The target in this talk is a DUF4265 domain-containing protein from Niveispirillum sp. SYP-B3756; the stretch we work with may be one domain of it. Every structure and every effect on binding here is a plausible estimate from a prediction model; nothing has been measured.

Target sequence: MKLMIVELAEGAPQLGREGLWVRHLVDNVYVLDNIPFYAYGIACNDEVYAEPVGSDLVFKGIRGRKGHSVYRVAFDMENLDSPNDINEFLENIKNFGCSFEGCDGRLFAIDVPLGVDVHSLYKYFQNGEDKGLWEFEEGHYGTRS

The binder is a minibinder of 63 residues. We try swaps on it one candidate at a time, each compared with the incumbent, the best design so far.

Starting binder sequence: RRELFLNPGENARLVEEFRRPNGTIVRVYEEPSGKYFVVLDDGFIVAVPRERIPELLEEMRAR

Backbone model:
Amino acid sequence: MKLMIVELAEGAPQLGREGLWVRHLVDNVYVLDNIPFYAYGIACNDEVYAEPVGSDLVFKGIRGRKGHSVYRVAFDMENLDSPNDINEFLENIKNFGCSFEGCDGRLFAIDVPLGVDVHSLYKYFQNGEDKGLWEFEEGHYGTRS
Amino acid sequence: RRELFLNPGENARLVEEFRRPNGTIVRVYEEPSGKYFVVLDDGFIVAVPRERIPELLEEMRAR
């Protein structure tokens, strides 16, 4: 397992780079092995090009896709009815067939495998945003290529 | 919606902080799930599984 550096696009919160864990496949090709919190256009199990730049391994592009999507949800803690709102969210994410990672107690990165009903999932995210429980964004919309 | 995707550390538990030889400051935050975030004051972030923390921090202390 190696750490790959991704330069963050304009509009990421005050961060310039994100480290993503990758598994070497062949030559300069790696497989993404964690859920991005900030990077756009990269999803779990994507095959990526990466190259050494100084002492760092740096992302250089997508080689191939495996159909995963990525979403991020940031809770507005002031608008939660109870601590159970986050637990209910996480159970719903699991029931959709997704996995997740948490950050800072309120930011969640969500991996959406191919085959999940992503349209119902998007409506779920939008409903919570309309209620003021969170904001969400799409990091990548995946298709079978 | 980038304003709501906050830097780790506003609500996270800081468990370690040190300066690298190159002068940047490294902050390590613990998540209840047993994962960590490592954040540098030069704008770098990485989510780190517990088992990888020792190796990553050793590398960061060295350079």
């Amino acid at each position: 397992m190696k750490l790959m550096i991704v330069e963050l696009a304009e509009g990421a919160p005050q961060l310039g780079r994100e480290g993503l864990w990758v598994r070497h496949l062949v030559d300069n090709v790696y497989v993404l092995d964690n859920i991005p919190f900030y990077a756009y256009g990269i999803a779990c199990n994507d095959e990526v090009y990466a190259e050494p730049v100084g002492s760092d391994l740096v992302f250089k592009g997508i080689r191939g896709r495996k159909g995963h999507s990525v979403y991020r949800v940031a809770f507005d803690m002031e608008n939660l009815d109870s601590p159970n709102d986050i637990n209910e969210f996480l159970e719903n994410i699991k029931n959709f067939g997704c996995s997740f990672e948490g950050c800072d107690g309120r930011l969640f990165a969500i991996d959406v495998p191919l085959g999940v009903d992503v349209h119902s999932l998007y409506k779920y995210f939008q409903n919570g945003e309309d209620k003021g429980l969170w904001e969400f964004e799409e990091g990548h919309y995946g298709t079978r290529s | 919606r980038r304003e709501l995707f906050l830097n780790p550390g506003e609500n996270a538990r800081l468990v370690e902080e040190f300066r690298r030889p190159n002068g940047t400051i490294v902050r390590v935050y613990e998540e209840p799930s047993g994962k960590y975030f490592v954040v540098l004051d030069d704008g770098f972030i990485v989510a780190v599984p517990r088992e990888r923390i020792p190796e990553l921090l050793e590398e960061m202390r060295a350079r």

On the target, the site is mixed. One strand edge runs through Arg17, Glu18 and Gly19 towards Trp21, with Ile5 and Leu15 nearby. Another region, Glu101 to Leu107, includes Cys103 and Asp104. Around them lie an apolar patch with Ala74 and Phe136, and acids at Asp76, Glu129 and Glu135. The binder answers with an N-terminal loop, strands 2, 3 and 4, and the start of a helix.

The first candidate is E31D/F37Y. In the incumbent, binder Glu31 on strand 2 touches target Gly102 and Cys103, and its side chain hydrogen-bonds to the backbone of Asp104. Binder Phe37 on strand 3 rests against the target's own Phe37, Gly102 and Cys103. The pair is predicted to destabilize the complex strongly, and the model offers no placement reliable enough to read new contacts from. Perhaps tyrosine's added hydroxyl suits that mostly apolar contact poorly, but the two swaps cannot be separated. The incumbent stays.

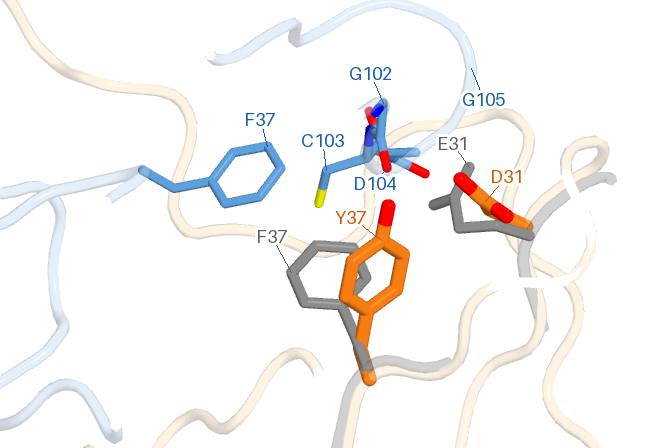
E31D/F37Y laid onto the earlier design's pose, with the old side chains gray, the new ones orange and target residues, including Phe37, Cys103 and Asp104, blue. Only one of the repeated predictions is pictured each time, with dashes for its possible hydrogen bonds; the discussion ignores those that don't recur across predictions.

Next comes P8H/N11H/I45N. Binder Pro8 only grazes Tyr38, Cys103 and Asp104, while Asn11 sits on Asp104 and makes a backbone hydrogen bond to it. Ile45, on strand 4, covers Leu15, Glu18 and Tyr38 and pairs backbone to backbone with Arg17 and Gly19. This candidate, too, is predicted to destabilize the complex by a large margin, with its docking left unresolved. A likely contributor is asparagine's polar side chain where isoleucine was apolar. The incumbent is unchanged.

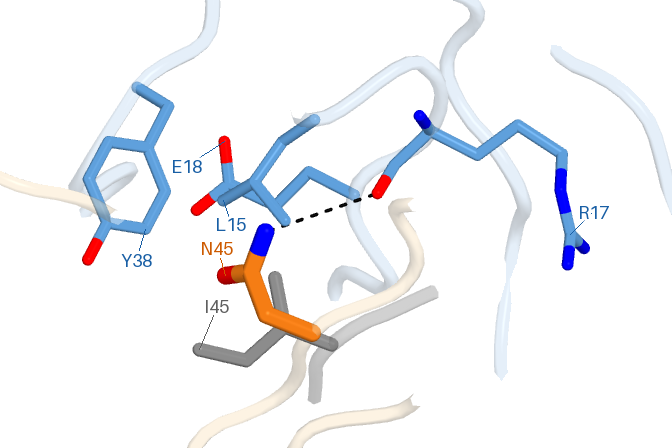
I45N beside target residues Leu15, Arg17, Glu18 and Tyr38.

Now F37L/A47S/P49R. Phe37 has the contacts already described; Ala47 makes a backbone hydrogen bond to target Trp21, and Pro49 leans on that same tryptophan. The prediction is strong destabilization, and the interface is too uncertain to describe. Leucine is smaller than phenylalanine and has no aromatic ring, which may matter against the target's Phe37, though the other two swaps could share the blame. We keep the incumbent.

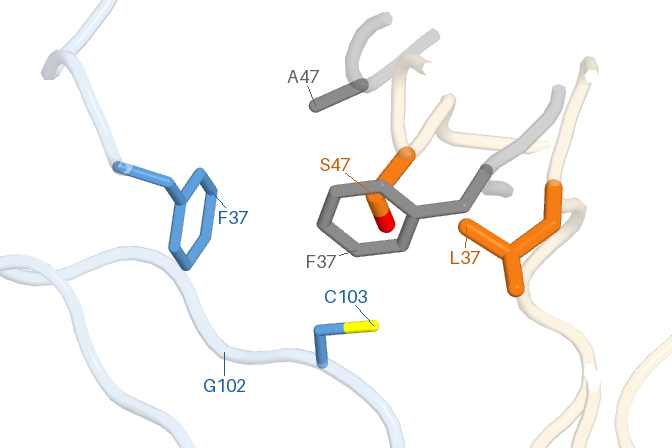
F37L/A47S near target residues Phe37, Gly102 and Cys103.

The next candidate is R2V/L4K/G43M. Arg2 has no steady partner on the target. Leu4, in the N-terminal loop, lies on Glu135. Gly43 pairs backbone to backbone with Gly16 and Arg17. Together the swaps are predicted to destabilize the complex severely, and no dependable binding mode emerges. Glycine has no side chain, so methionine adds bulk right at that strand pairing; this may be part of the trouble. The incumbent holds.

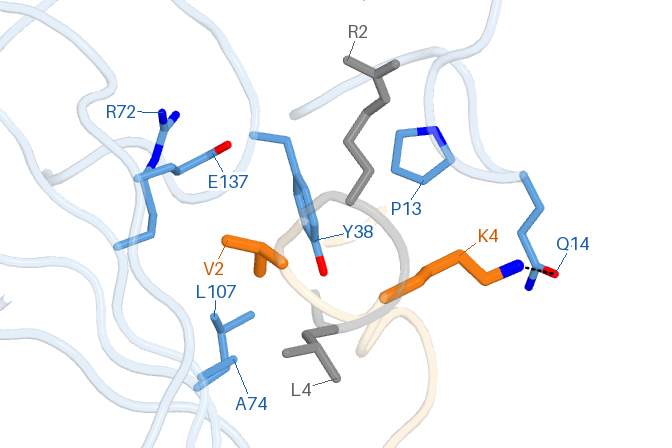
R2V/L4K with target residues including Arg72, Ala74, Leu107 and Glu137.

L4F/A12H follows. Leu4 still rests on Glu135, and Ala12 sits against Asp104 with a backbone hydrogen bond to it. Here again the complex is predicted to be strongly destabilized, with no trustworthy contacts to report. Histidine is much larger than alanine, so crowding at position 12 is one possibility, but phenylalanine at position 4 changes size as well. Nothing is carried forward.

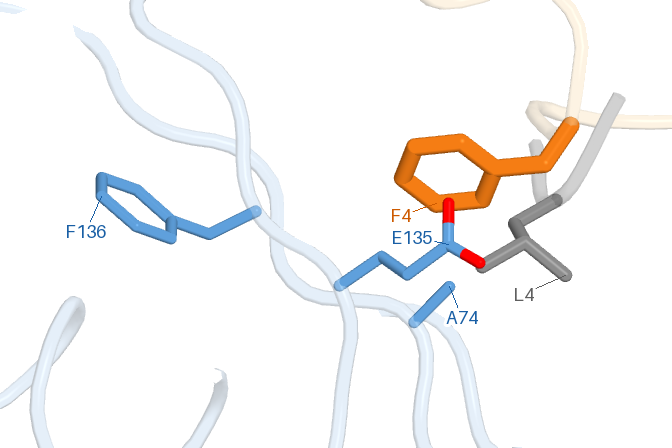
L4F near target residues Ala74, Glu135 and Phe136.

Consider F5W/E10A/E31V. Phe5 reaches into the apolar patch, touching Arg72, Ala74, Leu107, Phe136 and Glu137. Glu10 forms a salt bridge with Arg106, and Glu31 has its contacts around Cys103 and Asp104. This time the stability is predicted to stay about the same. Trp5 keeps most of the patch, loses Phe136, and gains Tyr38, including a backbone hydrogen bond to it. Ala10 merely skims Asp104, and Val31 keeps only Cys103. Tryptophan is also large and aromatic, which probably helps it stand in for phenylalanine. With no clear gain, the incumbent stays.

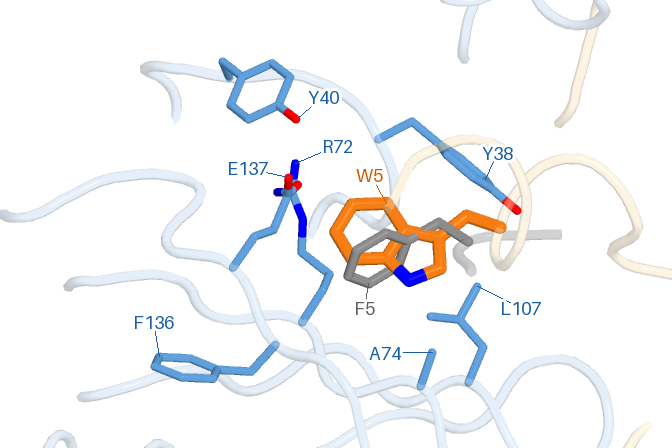
F5W among target residues Tyr38, Arg72, Ala74, Leu107 and Phe136.

L4K/L56R puts a positive charge at two positions. Leu4 lies on Glu135; Leu56, on helix 1, lightly touches target Leu3. The candidate is predicted to destabilize the complex strongly, without a settled pose. Arginine's charge next to apolar Leu3 is a plausible cost, although the lysine may contribute. The incumbent remains.

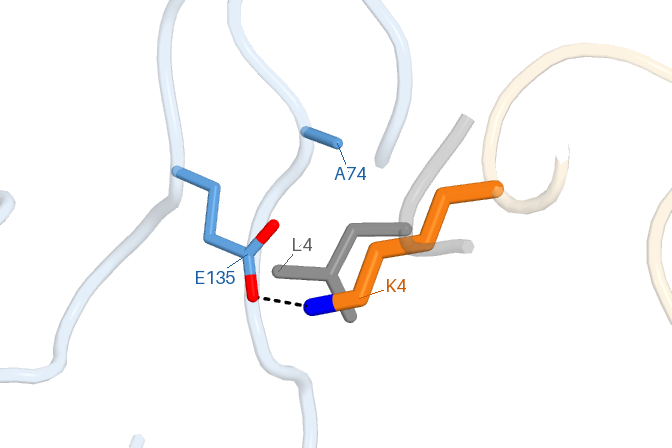
L4K near target residues Ala74 and Glu135.

Then L4F/K35L/I45Q. Leu4 is on Glu135, Lys35 makes a salt bridge with Glu101, and Ile45 covers Leu15, Glu18 and Tyr38 while its backbone pairs with Arg17 and Gly19. The model predicts a large destabilization and cannot place the binder with confidence. Glutamine, like asparagine before it, brings polarity to the apolar position 45, a reasonable partial explanation. The incumbent is kept.

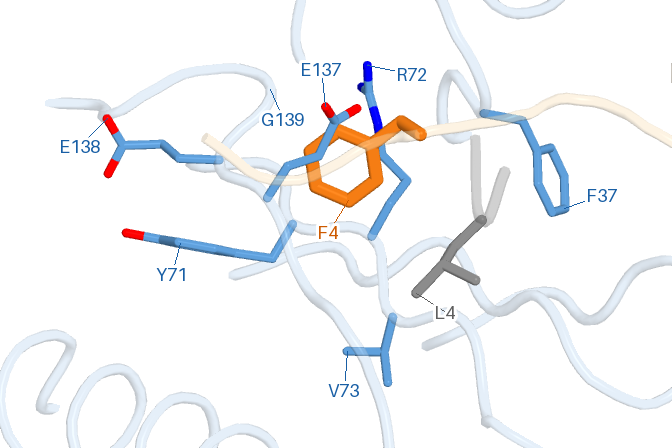
L4F laid onto the earlier design's pose, with target residues including Phe37, Arg72 and Glu137.

N7Q/F44K/I45E works mostly on strand 4. Asn7 just brushes Asp104. Phe44 covers Ile5, Arg17, Glu18 and Gly19, and its neighbor Ile45 has the contacts we have just seen. The complex is predicted to be heavily destabilized, and its new arrangement is unclear. Glutamate at position 45 would bring a negative charge near target Glu18, which likely hurts, but lysine at 44 is an equally open suspect. No swap is kept.

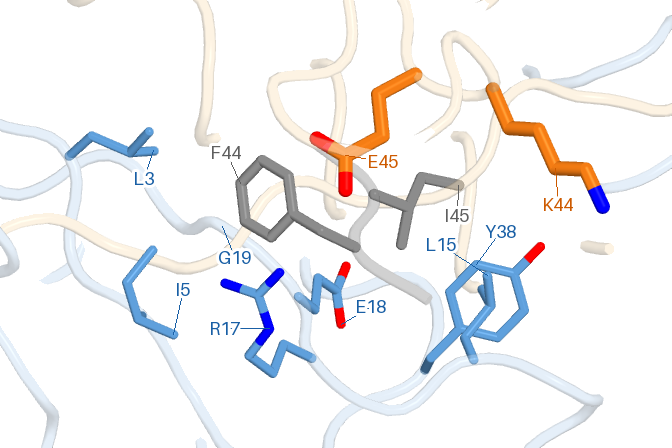
F44K/I45E laid onto the earlier design's pose, near target residues Ile5, Arg17, Glu18 and Tyr38.

R2M/F37Y/F44Q is next. Arg2 lacks a steady contact, Phe37 meets the target's Phe37, Gly102 and Cys103, and Phe44 covers the strand from Arg17 to Gly19 plus Ile5. Strong destabilization is predicted, with no firm interface to examine. Glutamine gives up phenylalanine's apolar ring at position 44, one likely weakness among three changes. The incumbent stands.

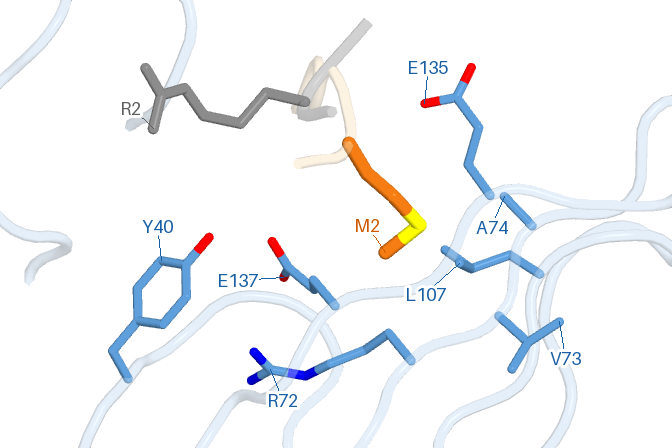
R2M with target residues including Arg72, Ala74, Leu107 and Glu135.

The next candidate, R1M/L4R/P8T, stays in the N-terminal loop. Arg1 makes a salt bridge with Glu129, Leu4 rests on Glu135, and Pro8 makes only slight contact with Tyr38, Cys103 and Asp104. This one is predicted to stabilize the complex. Met1 loses the salt bridge and finds no steady partner, and Thr8 scarcely meets Asp104. Arg4, however, forms salt bridges with Asp76 and Glu135 and a backbone hydrogen bond to Arg106, while Phe5 gains one to Tyr38. A positive side chain between two acids is the likeliest benefit. Charge alone cannot be the whole story, since lysine at position 4 fared badly twice in other company. All three swaps go into the new incumbent.

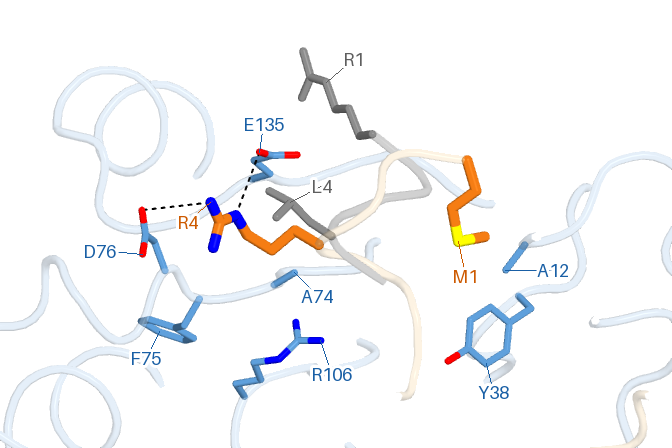
R1M/L4R near target residues Tyr38, Asp76, Arg106 and Glu135.

On that design we try N7P/R52L. Asn7 barely reaches Asp104; Arg52, on helix 1, lies against Met1 and Trp21. Again the swaps are predicted to stabilize the complex. Pro7 lightly meets Leu15, Tyr38 and Asp104, and Leu52 keeps both of arginine's partners. Elsewhere, Asn11 shifts from Asp104 to Gly105, Glu31 from Cys103 to Gly102, Pro32 gains Gly105, and Ala12 loses its backbone hydrogen bond. An apolar leucine probably suits Met1 and Trp21 better than a charged arginine, but proline's share is unknown. Both swaps join the incumbent.

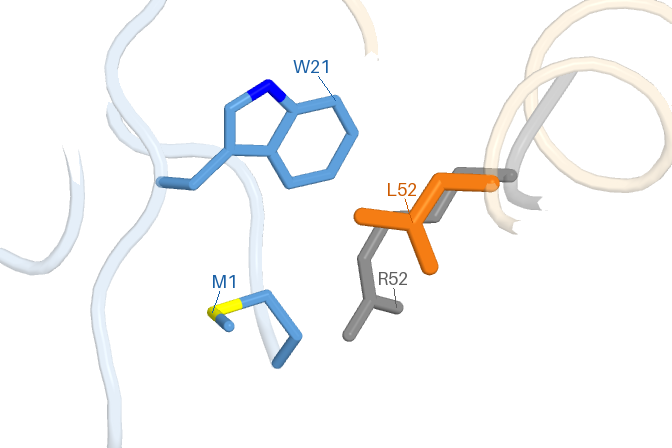
R52L against target residues Met1 and Trp21.

G9F/L56F adds two aromatic rings. Gly9 makes a backbone hydrogen bond to Asp104, and Leu56 slightly touches Leu3 and Trp21. The predicted stability is essentially unchanged. Phe9 keeps the hydrogen bond and adds contact with Cys103 and Asp104; Phe56 covers Leu3 and Trp21 more fully; Pro7 now rests on Leu15 and Tyr38. Asn11's side chain gains a hydrogen bond to the backbone of Asp104 but loses Gly105, Thr8 loses its backbone hydrogen bond, and Glu31 leaves Gly102. Gains and losses seem to cancel. The incumbent stays.

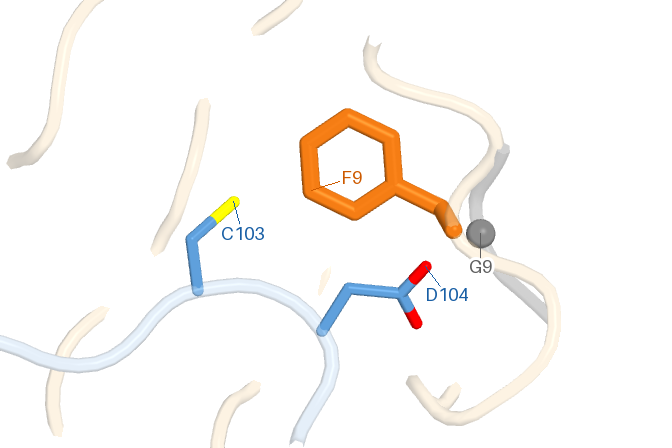
G9F near target residues Cys103 and Asp104.

E10R/R63E reverses two charges. Glu10 now only grazes Asp104, and Arg63, at the C-terminal end, touches Ser55 and hydrogen-bonds to it. The pair is predicted to make little difference to stability. Arg10 has a backbone hydrogen bond to Asp104, while Glu63 hardly meets Ser55. Glu31 regains Cys103 and hydrogen-bonds to the backbones of Asp104 and Gly105, as Pro32 loses Gly105. Once more the exchange looks balanced, and the incumbent is retained.

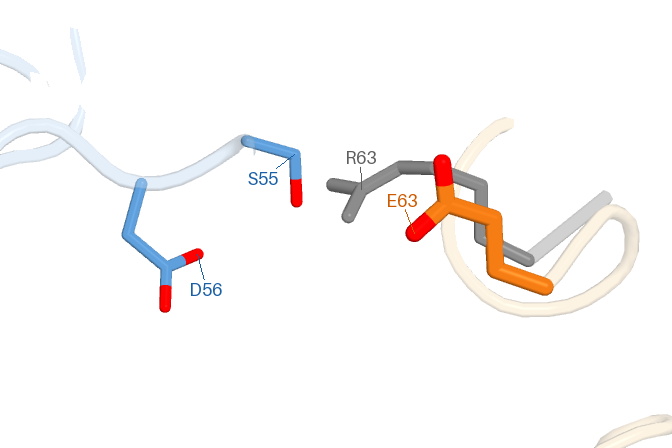
R63E near target residues Ser55 and Asp56.

F37I/F44K returns to the strands. In this incumbent Phe37 rests on Cys103, and Phe44 covers Ile5, Arg17, Glu18 and Gly19. The candidate is predicted to destabilize the complex strongly, with no reliable pose. Lysine would place a positive charge near target Arg17, a probable penalty, though isoleucine may add its own. Neither swap is kept.

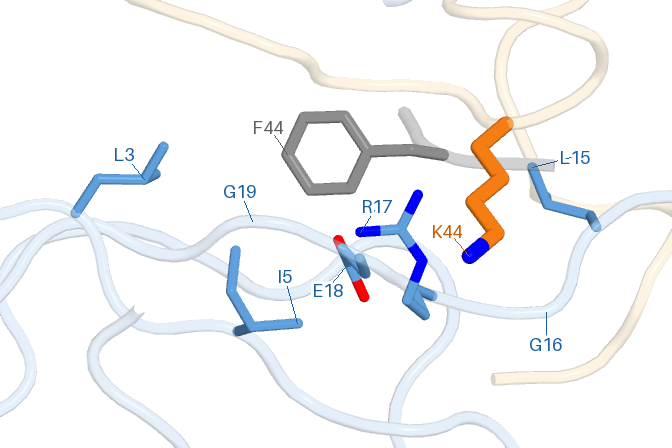
F44K laid onto the earlier design's pose, near target residues Ile5, Arg17, Glu18 and Gly19.

A12S/F37M/M60R comes next. Ala12 only brushes Asp104, Phe37 touches Cys103, and Met60 on helix 1 has no steady contact. Strong destabilization is predicted, yet this time the interface can be read. Ser12's side chain hydrogen-bonds to the backbones of Asp104 and Gly105. Met37 touches Phe37 and Cys103, and Arg60 grazes Leu3. Glu31 regains Cys103 and a hydrogen bond to the backbone of Asp104, Lys35 a salt bridge with Glu101; only Ala47 loses a contact, with Phe37. These contacts do not explain the drop. The incumbent stays.

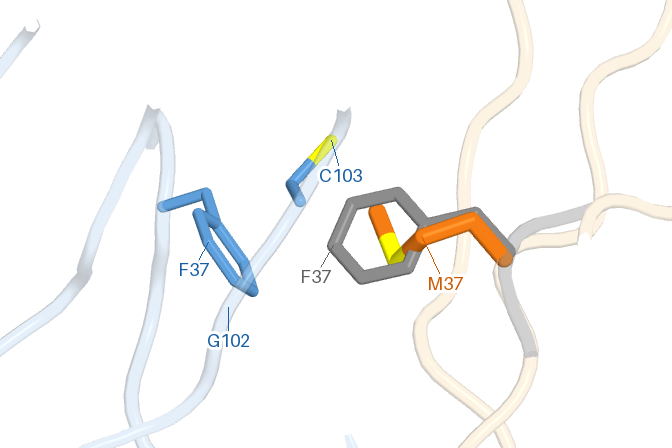
F37M near target residues Phe37, Gly102 and Cys103.

A12S appears again in A12S/S33Q/K35G. Ala12 is a light contact, Ser33 has no steady one, and Lys35 just meets Glu101. Predicted stability hardly moves. Ser12 hydrogen-bonds to the backbone of Gly105, Gln33 reaches Leu90 and Phe108, and Gly35 touches nothing steadily. Pro7 gains Leu15, and Glu31 gains Cys103 and a hydrogen bond to the backbone of Asp104. Serine at 12 looks tolerable here, which shifts suspicion in the previous candidate towards F37M or M60R. The incumbent carries on.

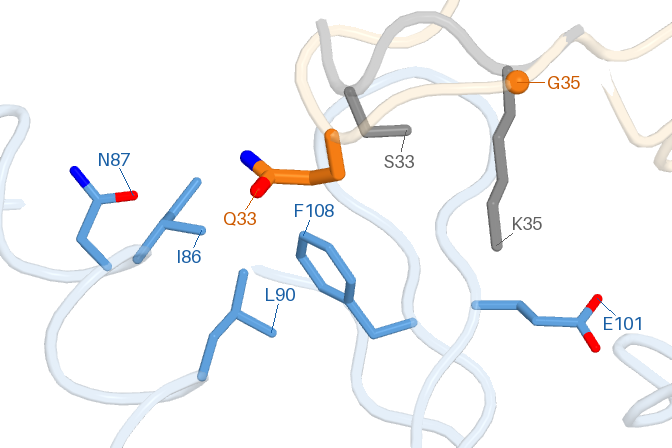
S33Q/K35G with target residues including Leu90, Glu101 and Phe108.

E10I/V46L enlarges an apolar residue on strand 4. Glu10 barely touches Asp104; Val46 sits on Gly19 and Trp21. The complex is predicted to be strongly destabilized. Leu46 even adds Leu3 to valine's partners, and Ile10 still skims Asp104. Glu31 gains Cys103 and hydrogen bonds to the backbones of Asp104 and Gly105 but loses Gly102; Pro32 loses Gly105, and Ala47 loses Phe37. The contact changes give no clear reason for so large a drop. We keep the incumbent.

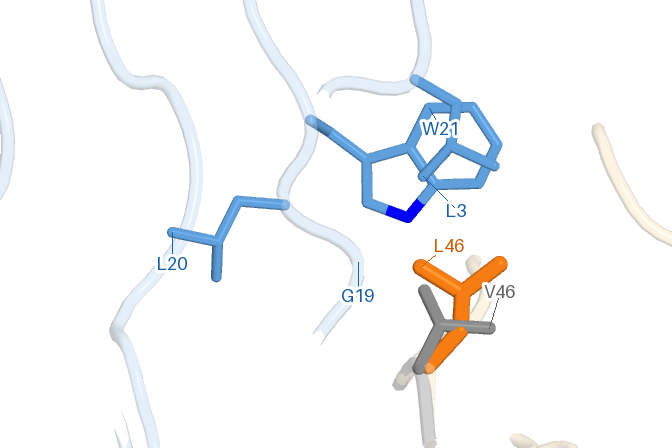
V46L near target residues Leu3, Gly19, Leu20 and Trp21.

T8I/L52R revisits two earlier positions. Thr8 makes a backbone hydrogen bond and a further hydrogen bond to Asp104, and Leu52 covers Met1 and Trp21. The pair is predicted to destabilize the complex, plainly but less drastically. Ile8 merely grazes Cys103 and Asp104, while Arg52 keeps leucine's partners. Asn11 and Glu31 return to Asp104 and Cys103, Ala12 recovers its backbone hydrogen bond, and contacts with Gly102 and Gly105 are lost. Isoleucine's side chain cannot hydrogen-bond, a likely part of the cost. Neither swap is adopted.

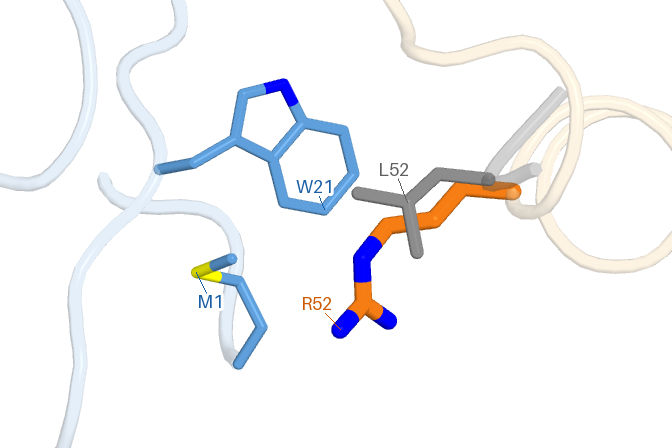
L52R against target residues Met1 and Trp21.

That leaves the N7P/R52L candidate, built on R1M/L4R/P8T, as the overall best. It is predicted to be far more stable in complex than the starting design.

Best binder sequence: MRERFLPTGENARLVEEFRRPNGTIVRVYEEPSGKYFVVLDDGFIVAVPRELIPELLEEMRAR

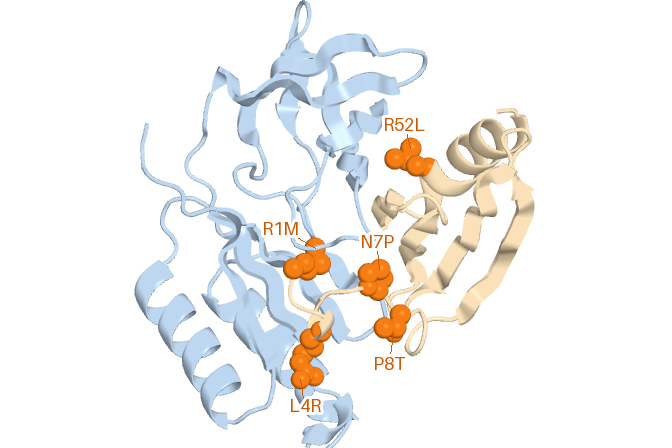
The whole final complex, with the target pale blue, the binder pale orange and the side chains that differ from the start shown as orange spheres.

So what does this target want from a binder? Along strand 4, the predictions favor apolar side chains: phenylalanine at 44 and isoleucine at 45, over the edge from Arg17 to Gly19. Every polar or charged replacement there sits in a strongly destabilized candidate, though always with other swaps. Valine at 46 is best left alone on present evidence, as is phenylalanine at 37, where tyrosine, leucine, isoleucine and methionine all appear in poor candidates.

In the N-terminal loop, a large aromatic at position 5 suits the apolar patch; phenylalanine and tryptophan look comparable. Arginine at position 4 can meet Asp76 and Glu135, but lysine is not a proven substitute. Threonine at 8 offers hydrogen bonds to Asp104, and leucine at 52 fits Met1 and Trp21, with the credit in both cases shared with companion swaps.

Positions 10, 12, 31, 35 and 63 tolerate some change, but not necessarily every change. Above all, the predictions favor avoiding polar or charged groups on the apolar face of strand 4, and they warn against counting contacts alone: two candidates with plenty of them are still predicted to be much less stable.